Side-chain substitutions in a minibinder against a Micromonosporaceae SRPBCC family protein

Target, an SRPBCC family protein: MLSSDSFSYTVQARCARAEAVALLSDLTRQGELHPLIVRVRQLPPRPGALASYAITDRLALGPLHFPVTYQADVLVANEDEVVTVARQQPATTVRNHTRLRDEPGGVVRIDVEITLSAPAPLFGYAFRQARAAHLGLASRLGATLEGHAD

Starting binder: MTLEELIEYIAENHGNYFFISVAAYLADGGDDFDELEKFIKDYDFEEDFPDRSAKDIKELKDDLLELIKLAREER

This is the structural model for those sequences.
């Protein structure tokens, strides 16, 4: 019933690696990257999570706008990687596995792998939408880390 | 009732990713109607929506099936 697949992208930014980890692992800061997010509330951590959040998006379908809330957990956050999982209805999960390493010139290379699991009849559409959205945010992540959120 | 009117009704009354995912799929031209109907009929709504009453779950399910019916008729 569920289908799963992954896509990846890379961001390079001149920044401290600790700053990149801090941004990626603090989901209250995701509004800096995602224009749809209107609210993030930190929750008591779920079992196995370092931190847990309720995230509210304002979604549009044609002229209609409405808030939708989903849960997200930070599972791993250290100097080498950040792992988060978001859960959306129906039976949909988005896992973000981000790896970081230093490069010459004070640059951090950030490799992001997004794994989507969703109901089979919706999967093809959901995957294309997720891929387009995340690739569209790659430059915003780089700009935010460099302190030039233009 | 038109498909657009039903989408508006459901958004005002159900506002969740399940509805939005189905509505967006259909609005973008998705046409696997039989498979989508089967998925909705077989889905364990109670597990995914533990805070909703059985009546509210039935209404969501019925509204989703009506949305598919209207989309099929417009094609």
């Amino acid at each position: 019933m569920l289908s799963s697949d992954s896509f990846s992208y890379t961001v390079q930014a001149r920044c401290a690696r600790a700053e990149a980890v801090a941004l990626l692992s603090d989901l209250t800061r995701q509004g800096e990257l995602h224009p749809l997010i209107v609210r993030v509330r930190q929750l008591p951590p779920r079992p196995g999570a370092l931190a847990s959040y309720a995230i509210t998006d304002r979604l549009a379908l044609g002229p209609l706008h409405f808030p939708v809330t989903y849960q997200a957990d930070v599972l791993v956050a250290n100097e080498d990687e950040v792992v988060t999982v978001a859960r959306q209805q129906p039976a949909t999960t988005v896992r973000n596995h981000t790896r970081l390493r230093d490069e010459p010139g004070g640059v951090v290379r950030i490799d992001v792998e997004i794994t989507l699991s969703a109901p089979a009849p919706l999967f093809g559409y959901a995957f294309r939408q997720a891929r387009a959205a995340h690739l569209g945010l790659a430059s915003r992540l780089g700009a935010t880390l460099e302190g030039h959120a233009d | 009732m038109t498909l657009e009117e039903l989408i508006e009704y459901i958004a005002e009354n159900h506002g969740n990713y399940f509805f939005i995912s189905v509505a967006a799929y259909l609005a973008d031209g998705g046409d696997d109607f039989d498979e989508l109907e089967k998925f909705i009929k077989d889905y364990d709504f109670e597990e995914d929506f533990p805070d909703r009453s059985a009546k509210d779950i039935k209404e969501l399910k019925d509204d989703l099936l009506e949305l598919i019916k209207l989309a099929r008729e417009e094609r």

All structures and binding outcomes described here are computer predictions, not measurements.

1. With isoleucine in place of Asn16 and methionine in place of Ile20, the binder is predicted to underperform the starting design, which remains the baseline. Asn16, in a loop, only grazes target Val68 and Gln89, while Ile20 in helix 2 rests against target Leu59, Phe66 and Val68. The mutant cannot be placed reliably on the target, and neither substitution can be blamed alone.

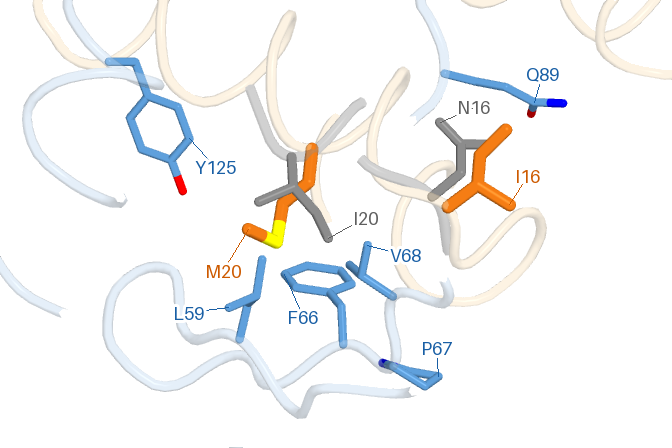
Isoleucine in place of Asn16 and methionine in place of Ile20, with old side chains gray, new ones orange, and target residues including Leu59, Phe66, Val68 and Gln89 blue. These views use one predicted model apiece and draw its polar contacts as dashes; only those that persist from model to model count as bonds in the text.

2. Predicted binding with leucine in place of Tyr17 resembles that of the baseline, which stands. The tyrosine, in helix 2, hydrogen-bonds to target Asp57 and touches target Leu59, Val68, Tyr70, Gln88 and Gln89. Leucine keeps only the Val68 and Gln88 contacts, suggesting that the ring and its hydroxyl bring little net benefit.

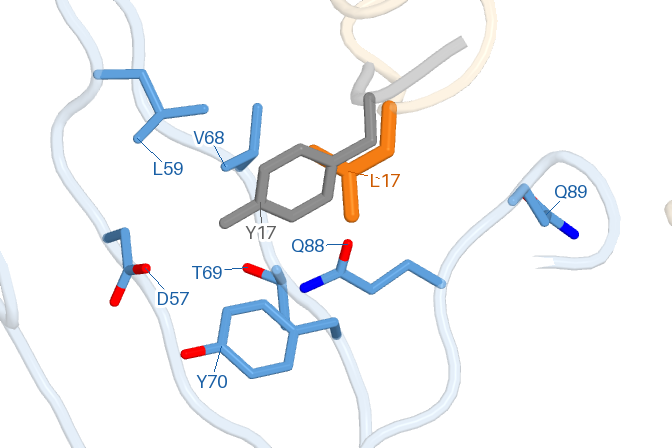
Leucine in place of Tyr17, with target Asp57, Val68, Tyr70 and Gln88.

3. The expected consequence of methionine in place of Phe18 is preserved binding, and the baseline is unchanged. This helix 2 position still meets target Pro90 but loses its backbone hydrogen bond to target Gln89. Binder Ser21 and Phe39 gain contact with target Leu122, while binder Tyr17 and Asp28 part from target Tyr70 and Tyr125, respectively. The gains and losses may roughly cancel.

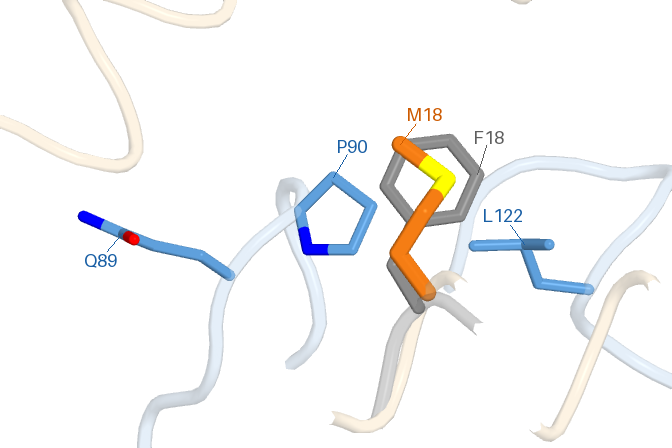
Methionine in place of Phe18, with target Gln89, Pro90 and Leu122.

4. Leucine in place of Asp28 compromises predicted affinity and is set aside. The aspartate, in helix 2, lies against target Tyr125, and the mutant has no dependable bound arrangement. Target Arg128 is nearby, so a carboxylate plausibly suits this spot better than a hydrocarbon.

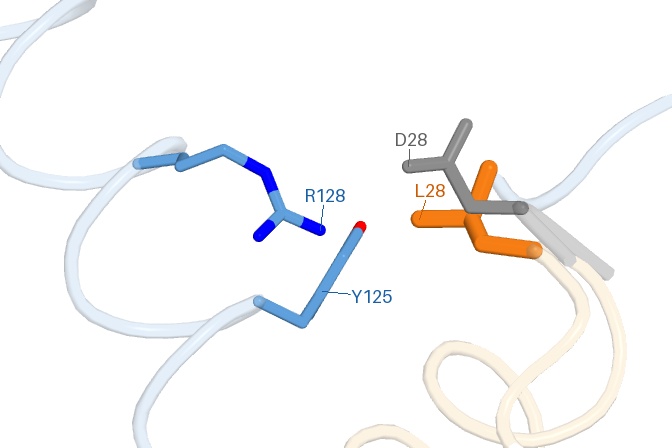
Leucine in place of Asp28, with target Tyr125 and Arg128.

5. Introduced together, proline in place of Tyr17 and glycine in place of Ala24 improve computed affinity, and the mutant becomes the baseline. Proline gives up the hydrogen bond to target Asp57 but still fits against target Val68, Gln88 and Gln89. Further along helix 2, Ala24 leans on target Tyr125, whereas glycine only brushes it and target Leu61. Proline may stabilize the start of the helix, but the two effects cannot be separated.

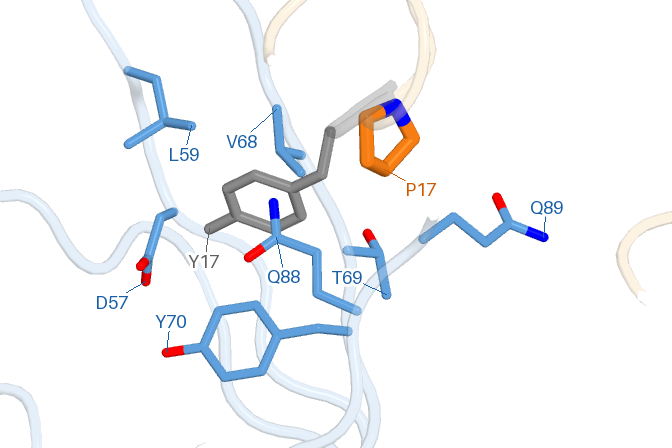
Proline in place of Tyr17, with target Asp57, Val68, Gln88 and Gln89.

6. The mutant with alanine in place of Ile20 is predicted to outperform the baseline and replaces it. Both side chains contact target Phe66 from helix 2, but with alanine the neighboring binder residue Phe19 reaches that ring too. A smaller side chain may let the two aromatic residues settle together.

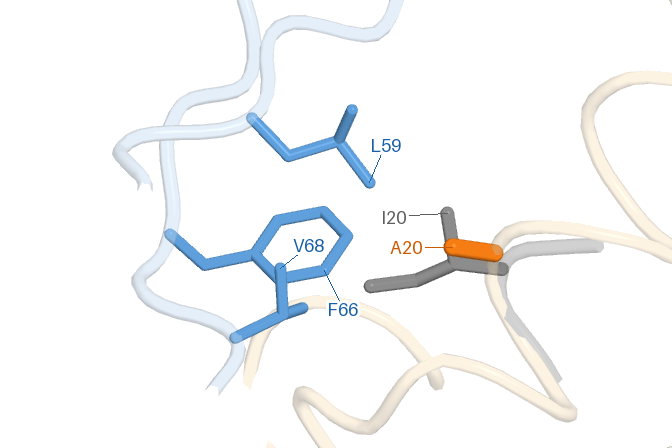
Alanine in place of Ile20, with target Leu59, Phe66 and Val68.

7. Modelled binding with leucine in place of Glu35 is much like that of the baseline, so glutamate stays. Either residue touches target Pro121 from helix 3. The methylene groups of glutamate may already supply all the nonpolar surface this contact can use.

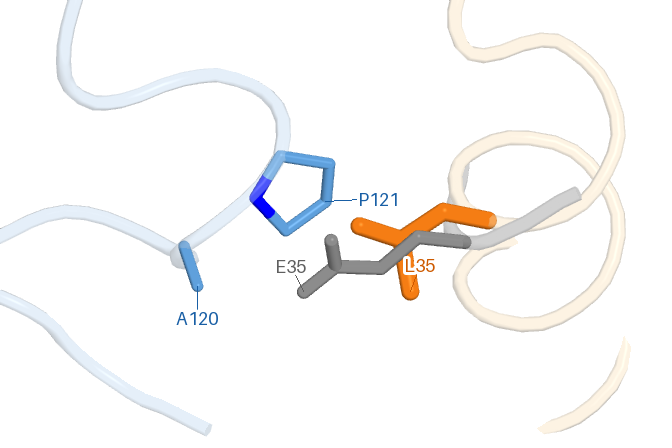
Leucine in place of Glu35, with target Ala120 and Pro121.

8. The predicted consequence of glutamine in place of Leu36 is greatly weakened binding, and leucine is retained. From helix 3, Leu36 nestles against target Pro121 and Leu122; no trustworthy complex emerges with glutamine. A polar amide probably pays to shed its water against side chains that offer no hydrogen bonds in return.

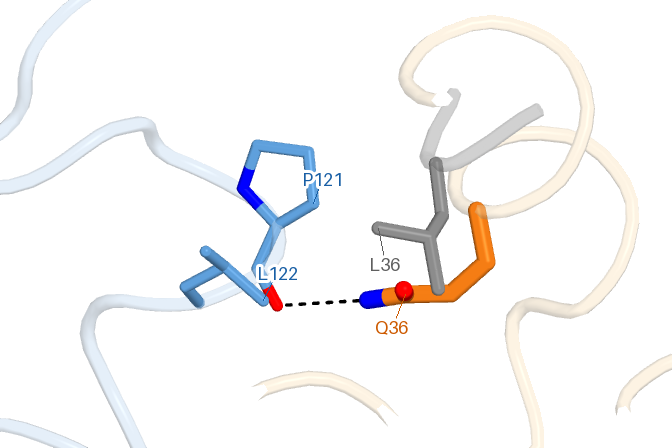
Glutamine in place of Leu36, with target Pro121 and Leu122.

9. Leucine in place of Phe39 severely compromises computed affinity and is dropped. The phenyl ring, also in helix 3, spans target Pro90, Pro119 and Pro121, whereas the mutant's position on the target is uncertain. Aromatic faces pair well with proline rings, so hydrophobicity alone appears insufficient here.

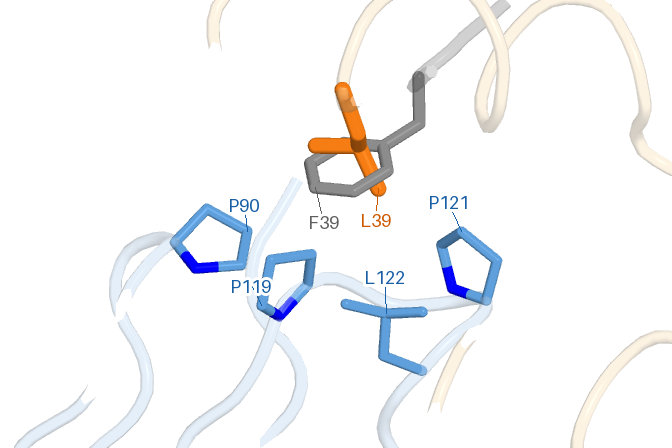
Leucine in place of Phe39, with target Pro90, Pro119 and Pro121.

10. Introduced into the binder, tryptophan in place of Phe39 lowers predicted affinity, and the baseline holds. The indole keeps the same proline contacts and adds target Leu122, but binder Leu36 loses touch with target Pro121. The larger ring may gain its extra reach by crowding an important neighbor.

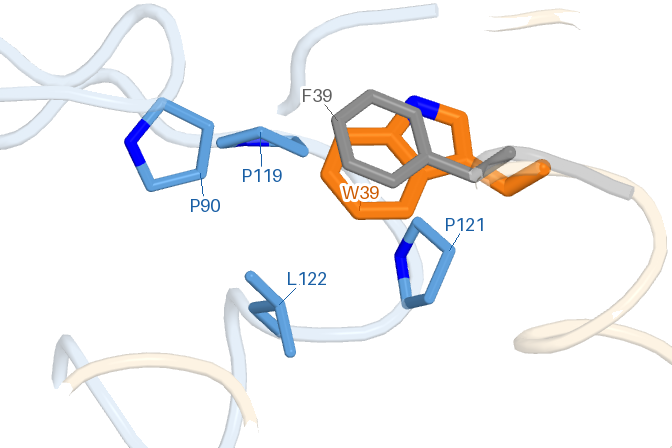
Tryptophan in place of Phe39, with target Pro90, Pro119, Pro121 and Leu122.

11. With phenylalanine in place of Leu60, the mutant is computed to outperform the baseline and succeeds it. Neither residue at this helix 4 position makes lasting contact with the target, so the contacts do not explain the gain. Better packing within the binder is one possibility.

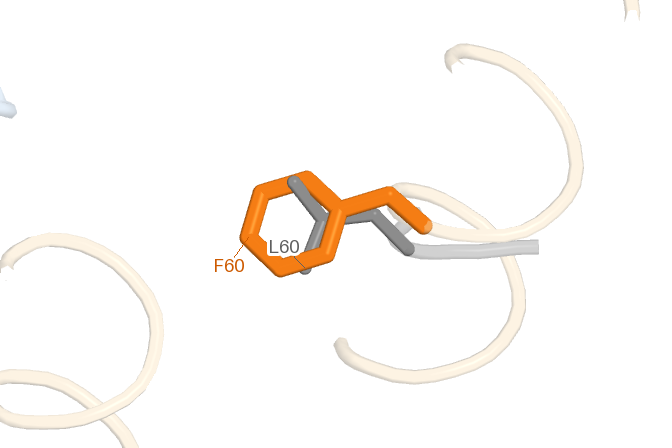
Phenylalanine in place of Leu60, with no target residue near enough to show.

12. Predicted binding with valine in place of Phe39 and leucine in place of Tyr43 trails far behind that of the baseline, and neither is kept. Valine retains target Pro119 and Pro121 but misses target Pro90, which loop position 43 touches before and after. Binder Phe18 loses target Gln89, and new contacts, from binder Pro17 to target Tyr70 and from binder Phe18 and Val22 to target Leu122, do not compensate. Given mutant 9, removing the ring at 39 could suffice to explain the loss; the effect at 43 is unresolved.

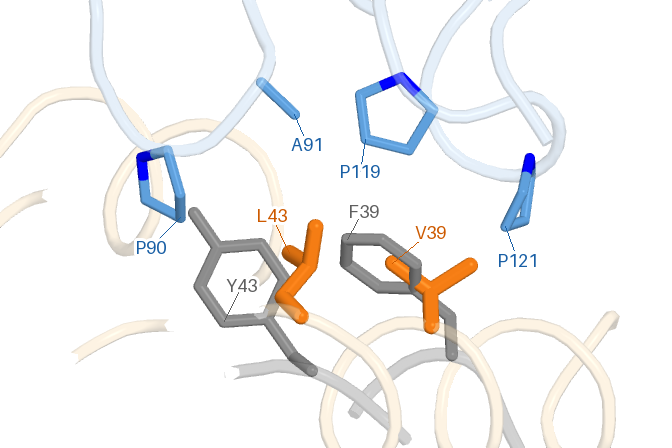
Valine in place of Phe39 and leucine in place of Tyr43, with target Pro90, Ala91, Pro119 and Pro121.

13. Tyrosine in place of Asp48 results in much weaker modelled binding and is discarded. The aspartate, in a loop, lies against target Gln89 and hydrogen-bonds to it through the binder's backbone. Tyrosine keeps the contact but not the bond, perhaps because its bulk shifts the loop.

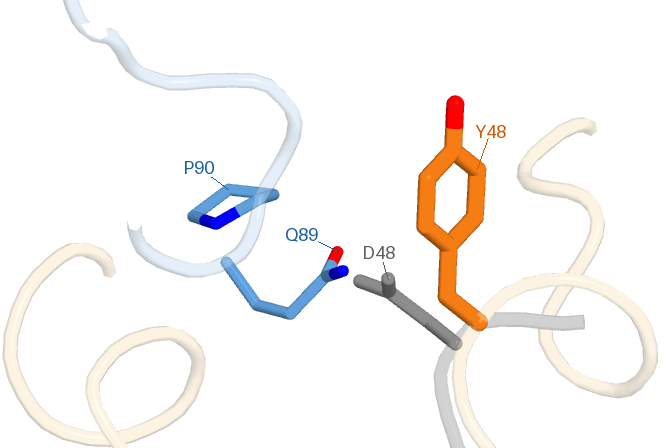
Tyrosine in place of Asp48, with target Gln89 and Pro90.

14. Arginine in place of Ala27 leaves predicted affinity about the same and is not adopted. Alanine, in helix 2, scarcely reaches target Leu61, whereas arginine hydrogen-bonds to that residue's backbone. Binder Ala20 also gains target Leu59, while binder Ile7 loses target Leu64. The cost of immobilizing a long, well-hydrated side chain may offset the new bond.

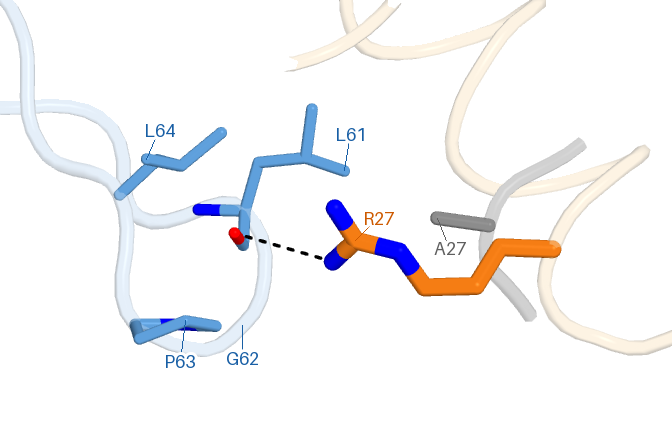
Arginine in place of Ala27, with target Leu61, Gly62, Pro63 and Leu64.

15. Introduced as a pair, valine in place of Phe18 and glutamate in place of Phe49 sharply reduce expected affinity, so both phenylalanines stay. In the baseline, both rings press on target Gln89. Valine keeps only target Pro90, and the loop glutamate hardly meets Gln89. Binder Ala11 also separates from target Phe66, and binder Glu35 and Leu36 from target Pro121. This suggests a broad loosening, which cannot be assigned to either substitution alone.

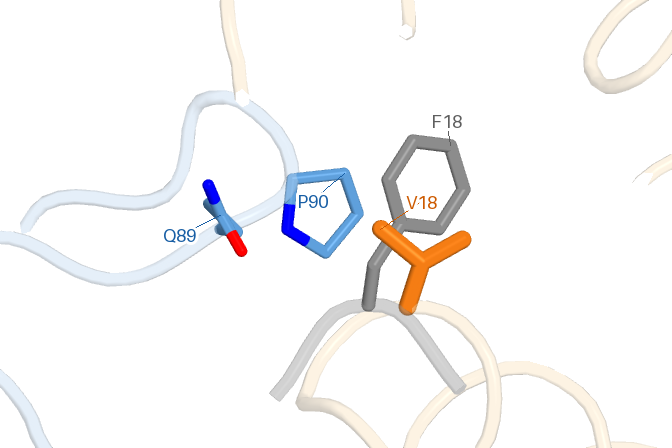
Valine in place of Phe18, with target Gln89 and Pro90.

16. The mutant with leucine in place of Ile7 is predicted to outperform the baseline and is carried forward. Isoleucine, in helix 1, sits against target Leu64, while leucine only skims it. A lighter contact does not account for the gain, though leucine's greater preference for helices may contribute.

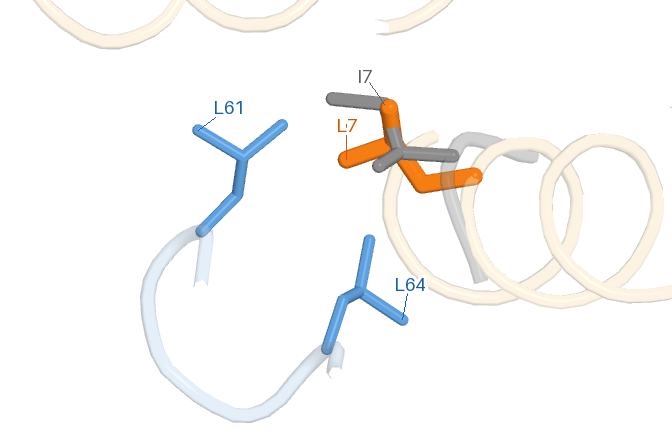
Leucine in place of Ile7, with target Leu61 and Leu64.

17. Computed binding with threonine in place of Phe19 falls far short of the baseline, which is retained. Phe19 meets target Phe66 from helix 2, but the small, polar threonine finds no steady partner on the target. This supports the inference from mutant 6 that the aromatic pairing matters.

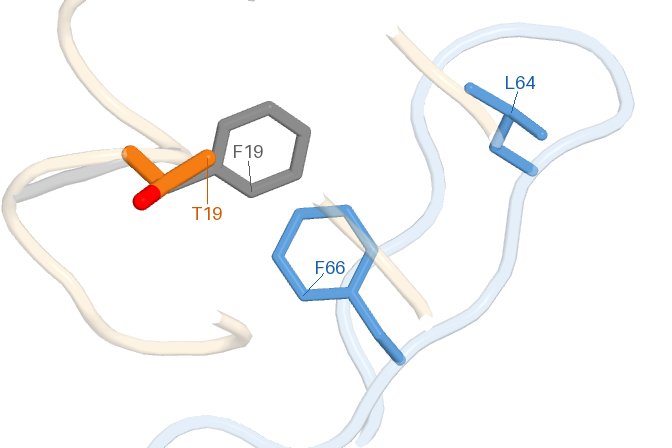
Threonine in place of Phe19, with target Leu64 and Phe66.

The best design overall is mutant 16, which differs from the start by Leu7, Pro17, Ala20, Gly24 and Phe60. It is predicted to bind far better than the starting binder, and its interface is modelled with confidence.

Final binder: MTLEELLEYIAENHGNPFFASVAGYLADGGDDFDELEKFIKDYDFEEDFPDRSAKDIKEFKDDLLELIKLAREER

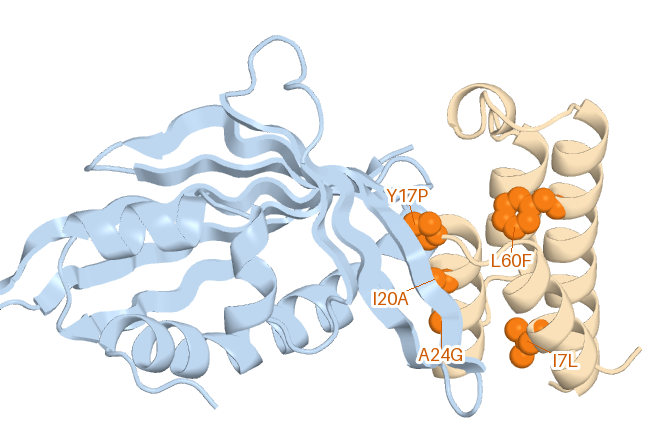
The whole final complex, with the target pale blue, the binder pale orange, and side chains that differ from the start as orange spheres.

The predictions favor a binder that covers this target's prolines and other nonpolar side chains with groups of well-matched size. The clearest preferences are for Phe39 against target Pro90, Pro119 and Pro121, Leu36 against target Pro121 and Leu122, and Phe19 against target Phe66, with a small alanine beside it at 20. Aspartate is favored at 48, where the backbone bonds to target Gln89, and at 28, which in the final complex touches target Tyr125 and forms a salt bridge with target Arg128. Binder Phe18, Tyr43 and Phe49 surround the target loop from Gln89 to Ala91, although methionine serves at 18 and the other two are not tested singly. Pro17 with Gly24 is favored as a pair, and Leu7 and Phe60 help with little or no direct contact.

The predictions disfavor polar residues at 19 and 36, an aliphatic or oversized side chain at 39, leucine at 28 and tyrosine at 48. They give no clear reward for extra hydrophobicity at 35 or an added hydrogen bond at 27: on this surface, fit appears to matter more than the number of contacts.